Biochemist: The target is a PAS fold-containing protein from Promicromonosporaceae: MPTGTTVSAEPSGLRSPRLVGSYRLDLASGLWTWSDAVYLLHGFEPHEVVPTTDLVLAHTHPEDRDDVRVALTAARAGGAFSSVHRVVTARRRELTVALVGSVRTGAETGPDEATGFFLDLTAAVAERARDRAAADIRAAATSRGVIEQAKGVLSVVYDVEIDGAFELMRTASNDHNVAVRELSRVIVDVAHRRDVDRRAALDLVLGGGRG

The starting minibinder is: MKEFTYLYLRNKDGNEGFAGISKDEPEYATLFNVPGYANAGYFLKREIEEYANEIIELTYEEAQEEVLKYLKK

The two are predicted to dock like this:
């Protein structure tokens, strides 16, 4: 028998396993059978309660209850169903979960059983929100940085003070109806070119940007 | 893993409920599937016994069967 060795999923960018729990649901009665993980996700010890659809809905955030109820009712028509919603645990913690399932149809009974998983998405959602915020901050910082770089380029090329360089940028921005940030990007790009007369190219950028 | 026993509860008004009791902490009970309680809650067992005038101790499988009967009402 193999030993209980934990194995990472990927060599780089590894993510911790997310809490995933399996269930079975008797669609006619609303009686659930939960794996230990589904109990723990809802803030219960395994087998602490006998889970029902009413219990699942009671532990669904009030704003999300109707959507979950609709999804579970639609499951009675057969097929697959899913819901992404907030769970309020027995410990009054809020999670974001995906509830997914497929429905078995009995030959004589019709749709009678759903099986599937609860997936705890809380960490993944929080991580993506932080990543988006960080990217927005970096983009804003990069934009401000490119304006300062453009000022530096112009101050050197035109032999003017930083304030004078900014006035050149503001005038060109107004004349060409182009945001200062976009103009700055072009100025910096010209500065990075090694096969052009930078002064001549910048003269065109500042004076020749006809739309 | 904690082991649980279960109670079927009925009060004098006919309201039914269920509780889970950990063998490790038998003085506490978790109420579930009780009308008027949106979420499962933790209570002292004594409080549960004061609420109910009929109490039947159940195994897990018996609790599933009684919950099923309750759901069909």
């Amino acid at each position: 028998m193999p030993t209980g060795t934990t194995v990472s999923a990927e060599p780089s960018g590894l993510r911790s396993p997310r809490l995933v729990g399996s269930y079975r649901l008797d669609l006619a009665s609303g009686l659930w059978t939960w794996s230990d993980a589904v109990y723990l996700l809802h803030g219960f010890e395994p087998h602490e309660v006998v889970p029902t659809t009413d219990l699942v809905l009671a532990h669904t955030h009030p704003e999300d209850r109707d959507d979950v109820r609709v999804a579970l009712t639609a499951a009675r028509a057969g097929g697959a169903f899913s819901s992404v919603h907030r769970v309020v645990t027995a410990r009054r913690r809020e999670l974001t979960v995906a509830l997914v399932g497929s429905v078995r149809t009995g030959a004589e009974t019709g749709p009678d059983e759903a099986t599937g998983f609860f997936l705890d998405l809380t960490a993944a959602v929080a991580e993506r929100a932080r990543d988006r915020a960080a990217a927005d901050i970096r983009a804003a910082a990069t934009s401000r940085g490119v304006i300062e770089q453009a000022k530096g380029v112009l101050s050197v090329v035109y032999d003017v003070e930083i304030d004078g360089a900014f006035e050149l940028m503001r005038t060109a921005s107004n004349d060409h109806n182009v945001a200062v940030r976009e103009l700055s990007r072009v100025i910096v790009d010209v500065a990075h070119r090694r096969d052009v007369d930078r002064r001549a190219a910048l003269d065109l950028v500042l004076g020749g940007g006809r739309g | 893993m904690k082991e649980f026993t279960y109670l079927y509860l009925r009060n004098k008004d006919g309201n039914e409920g269920f509780a889970g009791i950990s063998k490790d902490e038998p003085e506490y009970a978790t109420l579930f599937n009780v009308p008027g309680y949106a979420n499962a809650g933790y209570f002292l067992k004594r409080e549960i016994e004061e609420y109910a005038n009929e109490i039947i101790e159940l195994t897990y499988e018996e609790a599933q069967e009684e919950v099923l009967k309750y759901l069909k009402k």

Structural biologist: Every gain, loss or neutral effect here, like every structure, is computed rather than measured.

Biochemist: What happens with binder mutations Lys2 to His and Ala38 to Met?

Structural biologist: The mutant ranks worse than the start. Both positions lie in loops. His2 gives up lysine's contact with target Glu45, while Met38 reaches target His59 and Val88. Nearby, binder Ala40 loses its hold on target Phe44 and His59, so methionine may displace its own loop.

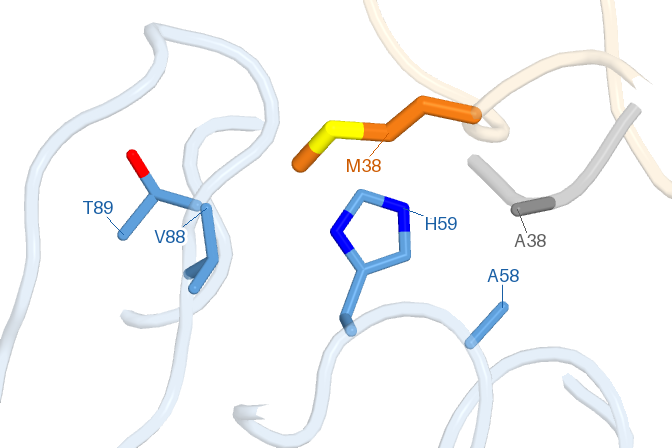
Binder Ala38 (gray) to Met (orange), with target Ala58, His59 and Val88 in blue. The close-ups each come from a single predicted structure, whose polar contacts are dashed; the text counts only contacts that most of the models share.

Biochemist: And Phe32 to Gln with Leu71 to Asp?

Structural biologist: They are predicted to diminish binding. In the binder's third strand, Gln32 trades packing against target Val49 and Val50 for a hydrogen bond to Val50's backbone. In its second helix, Asp71 gains hydrogen bonds but leaves target Leu31 and approaches target Asp54, which may repel it.

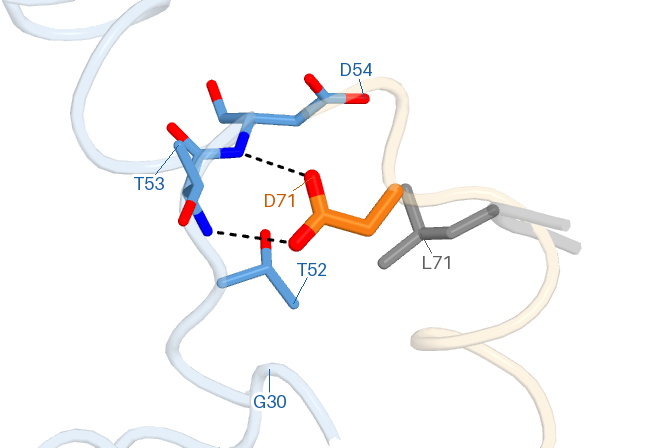
Binder Leu71 to Asp, with target Thr52, Thr53 and Asp54.

Biochemist: What about Ala40 to Phe with Ala63 to Glu?

Structural biologist: That ranks far worse, with no reliable placement on the target. Binder Ala40 sits against target Phe44, and binder Ala63, in the second helix, grazes target Val50. Either replacement might fit poorly.

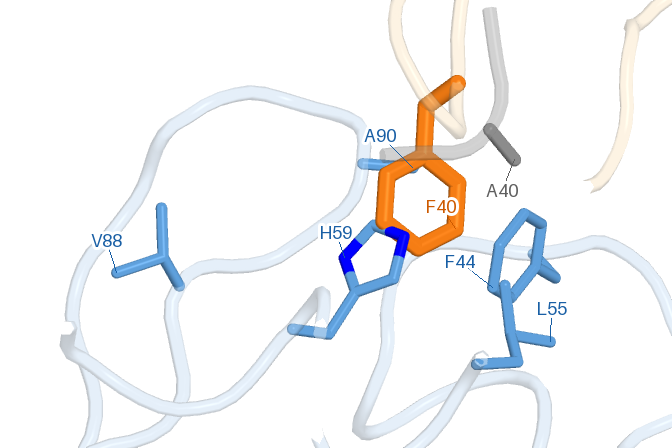
Binder Ala40 to Phe, with target Phe44, Leu55 and His59.

Biochemist: How do Met1 to Trp and Tyr60 to Gln fare?

Structural biologist: They are predicted to be strongly deleterious, and no convincing complex emerges. Binder Met1 normally touches target Pro46, while second-helix Tyr60 lies against target His47 and Val50 and hydrogen-bonds to target Tyr39. Losing that ring is a plausible cause, though neither mutation is isolated.

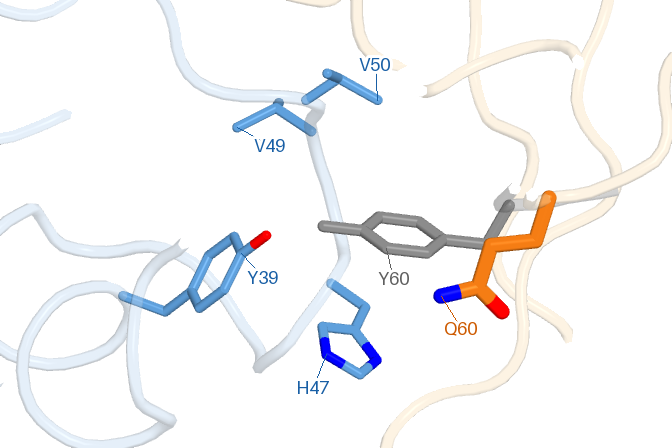
Binder Tyr60 to Gln, with target Tyr39, His47 and Val50.

Biochemist: And Gly20 to Arg with Ala40 to Phe?

Structural biologist: This also ranks far worse, without a dependable binding mode. Binder Gly20, in the second strand, skims target Glu48, so arginine may lack room. Phe40 is again suspect, but again has company.

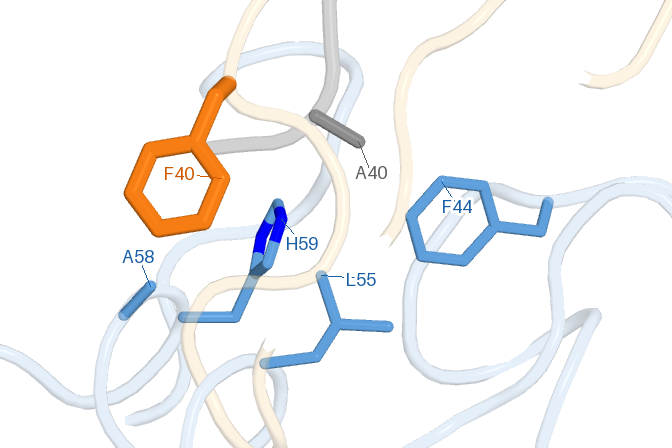
Binder Ala40 to Phe, with target Phe44, Ala58 and His59.

Biochemist: What does Gly17 to Met do?

Structural biologist: It is predicted to boost binding, and this mutant becomes the running best. The second-strand glycine has no stable target contact, whereas methionine brushes target Met1 and Pro2. Such light contact explains little; replacing flexible glycine may also steady the strand.

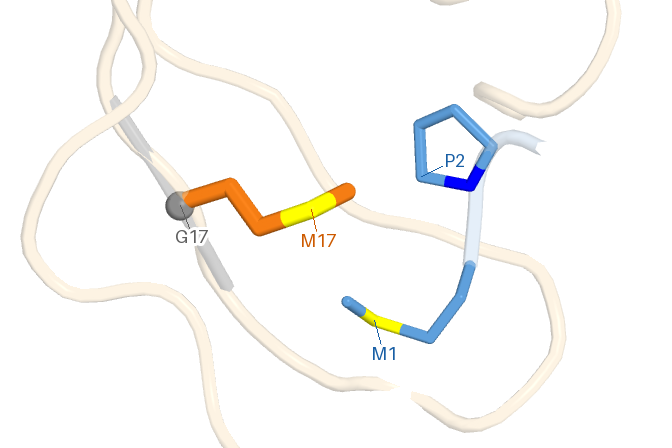
Binder Gly17 to Met, with target Met1 and Pro2.

Biochemist: On that background, what about Ala38 to Pro and Glu47 to Asp?

Structural biologist: They are predicted to be neutral and are not kept. Binder Pro38 settles more firmly against target Ala58, but the shorter Asp47, in the first helix, loses target Gly4 and Thr5. The effects may cancel.

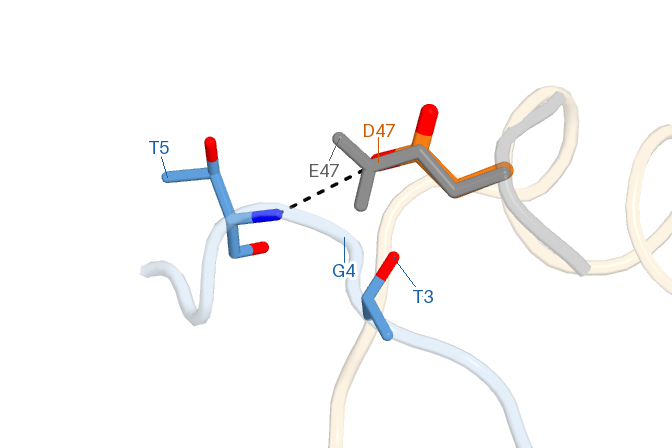
Binder Glu47 to Asp, with target Gly4 and Thr5.

Biochemist: And Phe32 to Leu?

Structural biologist: It ranks far worse, and the binder cannot be placed with confidence. Leucine is still hydrophobic, which suggests that covering target Val49 and Val50 calls for phenylalanine's broad, flat ring.

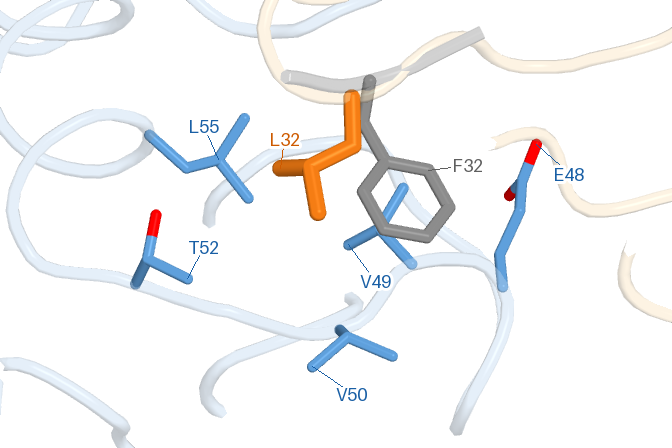
Binder Phe32 to Leu, with target Val49 and Val50.

Biochemist: How about Thr30 to Glu?

Structural biologist: It is predicted to diminish binding sharply, leaving no credible complex. Binder Thr30, in the third strand, touches and hydrogen-bonds to target Glu48. Glutamate removes the hydroxyl donor and probably sets two negative charges together.

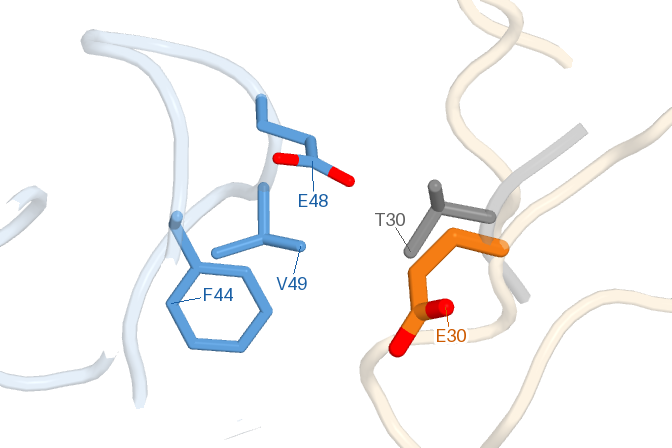
Binder Thr30 to Glu, with target Phe44, Glu48 and Val49.

Biochemist: What comes of Gly20 to Ser with Tyr42 to Arg?

Structural biologist: The mutant ranks better and becomes the running best. Binder Ser20 gains a hydrogen bond to target Glu48's backbone, and binder Asn39 gains one to target His59. Loop residue Arg42 replaces a lightly touching tyrosine and sits near target Arg91, a like charge. Serine therefore seems the likelier contributor, but their effects cannot be separated.

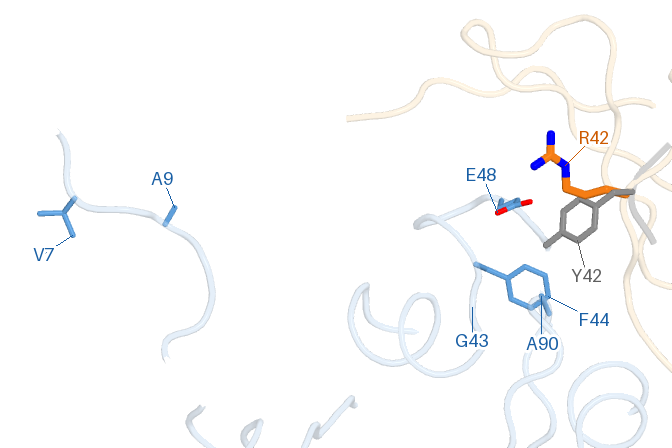
Binder Tyr42 to Arg, with target Val7, Phe44 and Glu48.

Biochemist: And Lys2 to Arg with Ser20 to Asp?

Structural biologist: They are predicted to be highly deleterious, with no trustworthy arrangement of the complex. Arg2 preserves the positive charge beside target Glu45. Asp20, however, cannot donate serine's hydrogen bond and might be repelled by target Glu48.

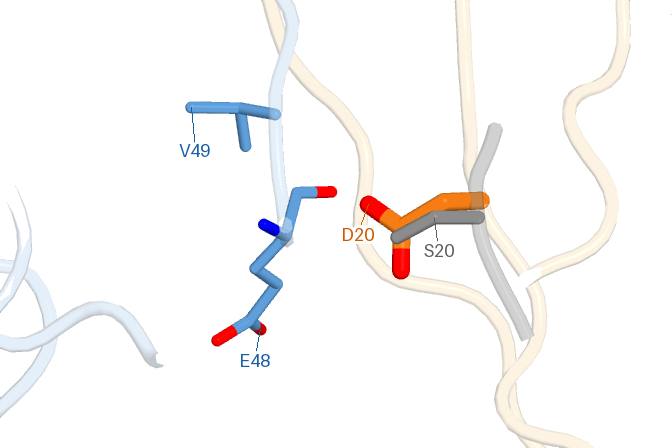
Binder Ser20 to Asp, with target Glu48 and Val49.

Biochemist: What about Leu68 to Met and Leu71 to Phe?

Structural biologist: This second-helix mutant ranks far worse. Met68 gains packing against target Ser29 and Leu31, while Phe71 leaves target Leu31 and Thr52 for Ser29 and Gly30. Binder Asn39 also loses its hydrogen bond to target His59. The new contacts seem poor substitutes.

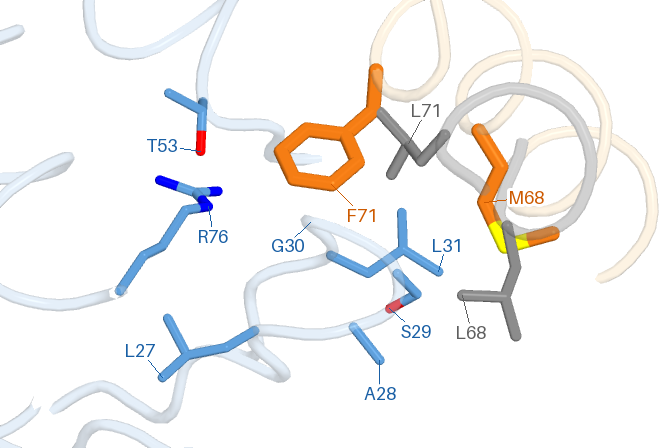
Binder Leu68 to Met and Leu71 to Phe, with target Ser29, Gly30 and Leu31.

Biochemist: How do Glu27 to Asp and Ala40 to Arg fare?

Structural biologist: They are predicted to be beneficial, and both join the running best. Loop position 27 has no lasting target contact either way. Position 40 switches from target Phe44 and His59 to target Arg92, packing against it and hydrogen-bonding through the binder backbone. Binder Ala38 now rests against target Ala58 and His59, and binder Leu31 against target Pro2. Arginine's flexibility may permit a fit unavailable to phenylalanine.

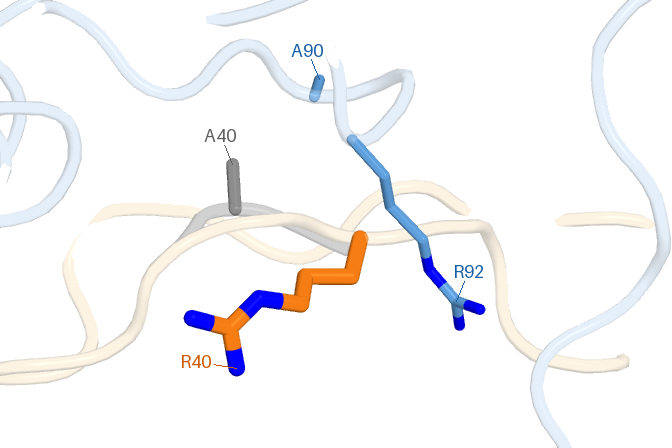
Binder Ala40 to Arg, with target Ala90 and Arg92.

Biochemist: And Arg40 to Pro?

Structural biologist: That is predicted to diminish binding. Pro40 meets target Leu55 and His59 instead of Arg92, and the binder shifts, shedding contacts with target Met1, Pro2 and Ala58. Binder Asn33 gains hydrogen bonds, but proline's rigid backbone may suit this loop poorly.

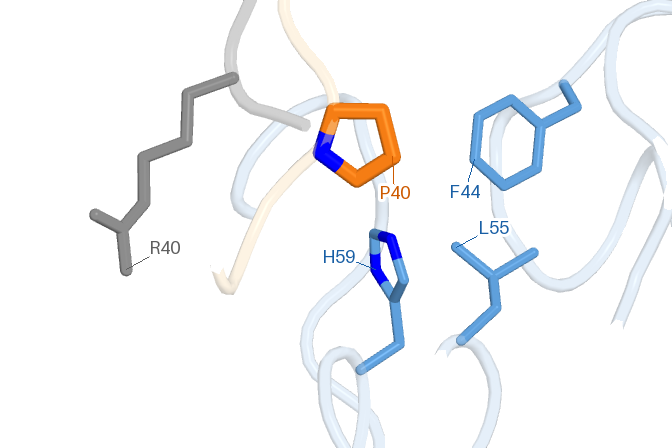
Binder Arg40 to Pro, with target Phe44, Leu55 and His59.

Biochemist: What happens with Tyr60 to Trp and Lys72 to Leu?

Structural biologist: The mutant ranks about the same, so neither is kept. Trp60 loses the hydrogen bond to target Tyr39 but adds target Val49 to its packing. Leu72, in the same helix, newly reaches target Ser29, and the binder shifts, exchanging other contacts.

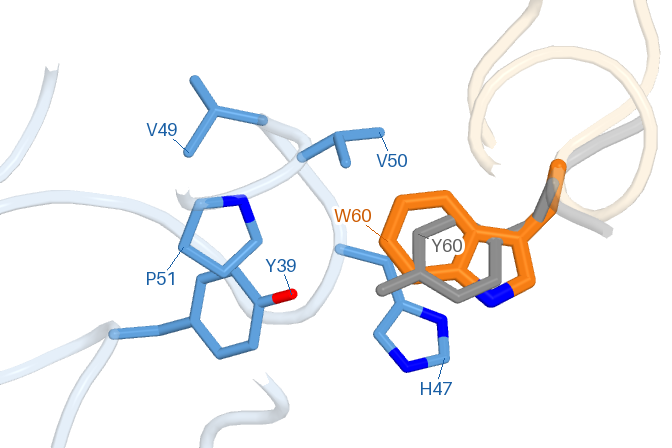
Binder Tyr60 to Trp, with target Tyr39, His47 and Val49.

Biochemist: What does Ser20 to Thr do?

Structural biologist: It ranks far worse. The hydrogen bond to target Glu48's backbone survives, and threonine adds packing there, but binder Val34, Ala38 and Asn39 lose contacts with target Met1, Ala58 and Phe44, respectively. The extra methyl may act as a wedge.

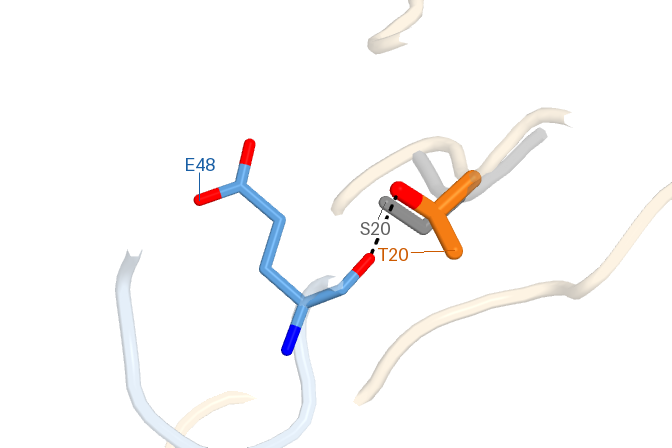
Binder Ser20 to Thr, with target Glu48.

Biochemist: And Tyr60 to Trp with Tyr70 to Val?

Structural biologist: They are predicted to be neutral, and the running best stands. Trp60 again covers target His47, Val49 and Val50, while second-helix position 70 makes no persistent target contact before or after. An aromatic ring at 60 appears to matter more than the hydroxyl.

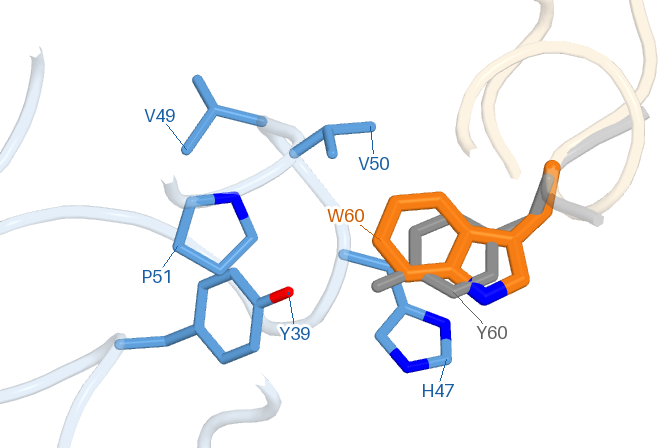
Binder Tyr60 to Trp, with target His47, Val49 and Val50.

Biochemist: Which design is best overall?

Structural biologist: The one carrying Gly17 to Met, Gly20 to Ser, Glu27 to Asp, Ala40 to Arg and Tyr42 to Arg. It ranks far better than the start, with a confidently predicted interface: MKEFTYLYLRNKDGNEMFASISKDEPDYATLFNVPGYANRGRFLKREIEEYANEIIELTYEEAQEEVLKYLKK

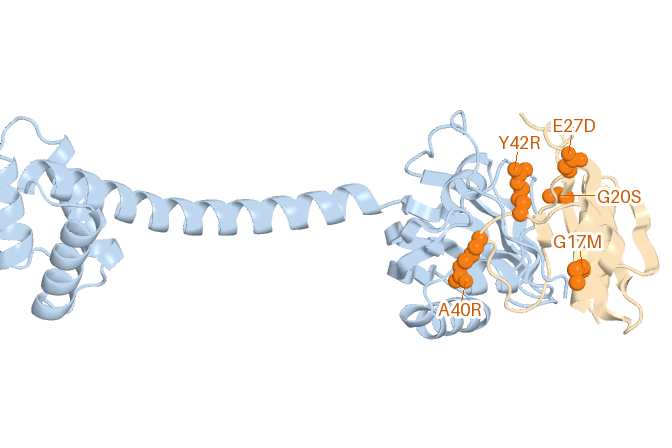
The final complex, with the target pale blue, the binder pale orange and mutated side chains as orange spheres.

Biochemist: So what does this target want from a binder?

Structural biologist: The predictions favor a close fit around target His47 through Val50. That means aromatic packing from binder Phe4, Phe32 and either tyrosine or tryptophan at 60, plus small hydrogen-bond donors, Ser20 and Thr30, facing target Glu48. Around that core, they favor binder Leu71 against target Leu31, binder Met17 near target Pro2, and a loop that reaches target His59 and Arg92. That loop carries Arg40 and Arg42, though each arrives with another mutation.

They argue against acidic residues facing target Glu48 or Asp54, anything larger than serine at binder position 20, losing the rings at 32 or 60, phenylalanine at 40 or 71, and proline at 40. The clearest warnings come from single mutations: even conservative swaps such as Phe32 to Leu and Ser20 to Thr are predicted to diminish binding greatly.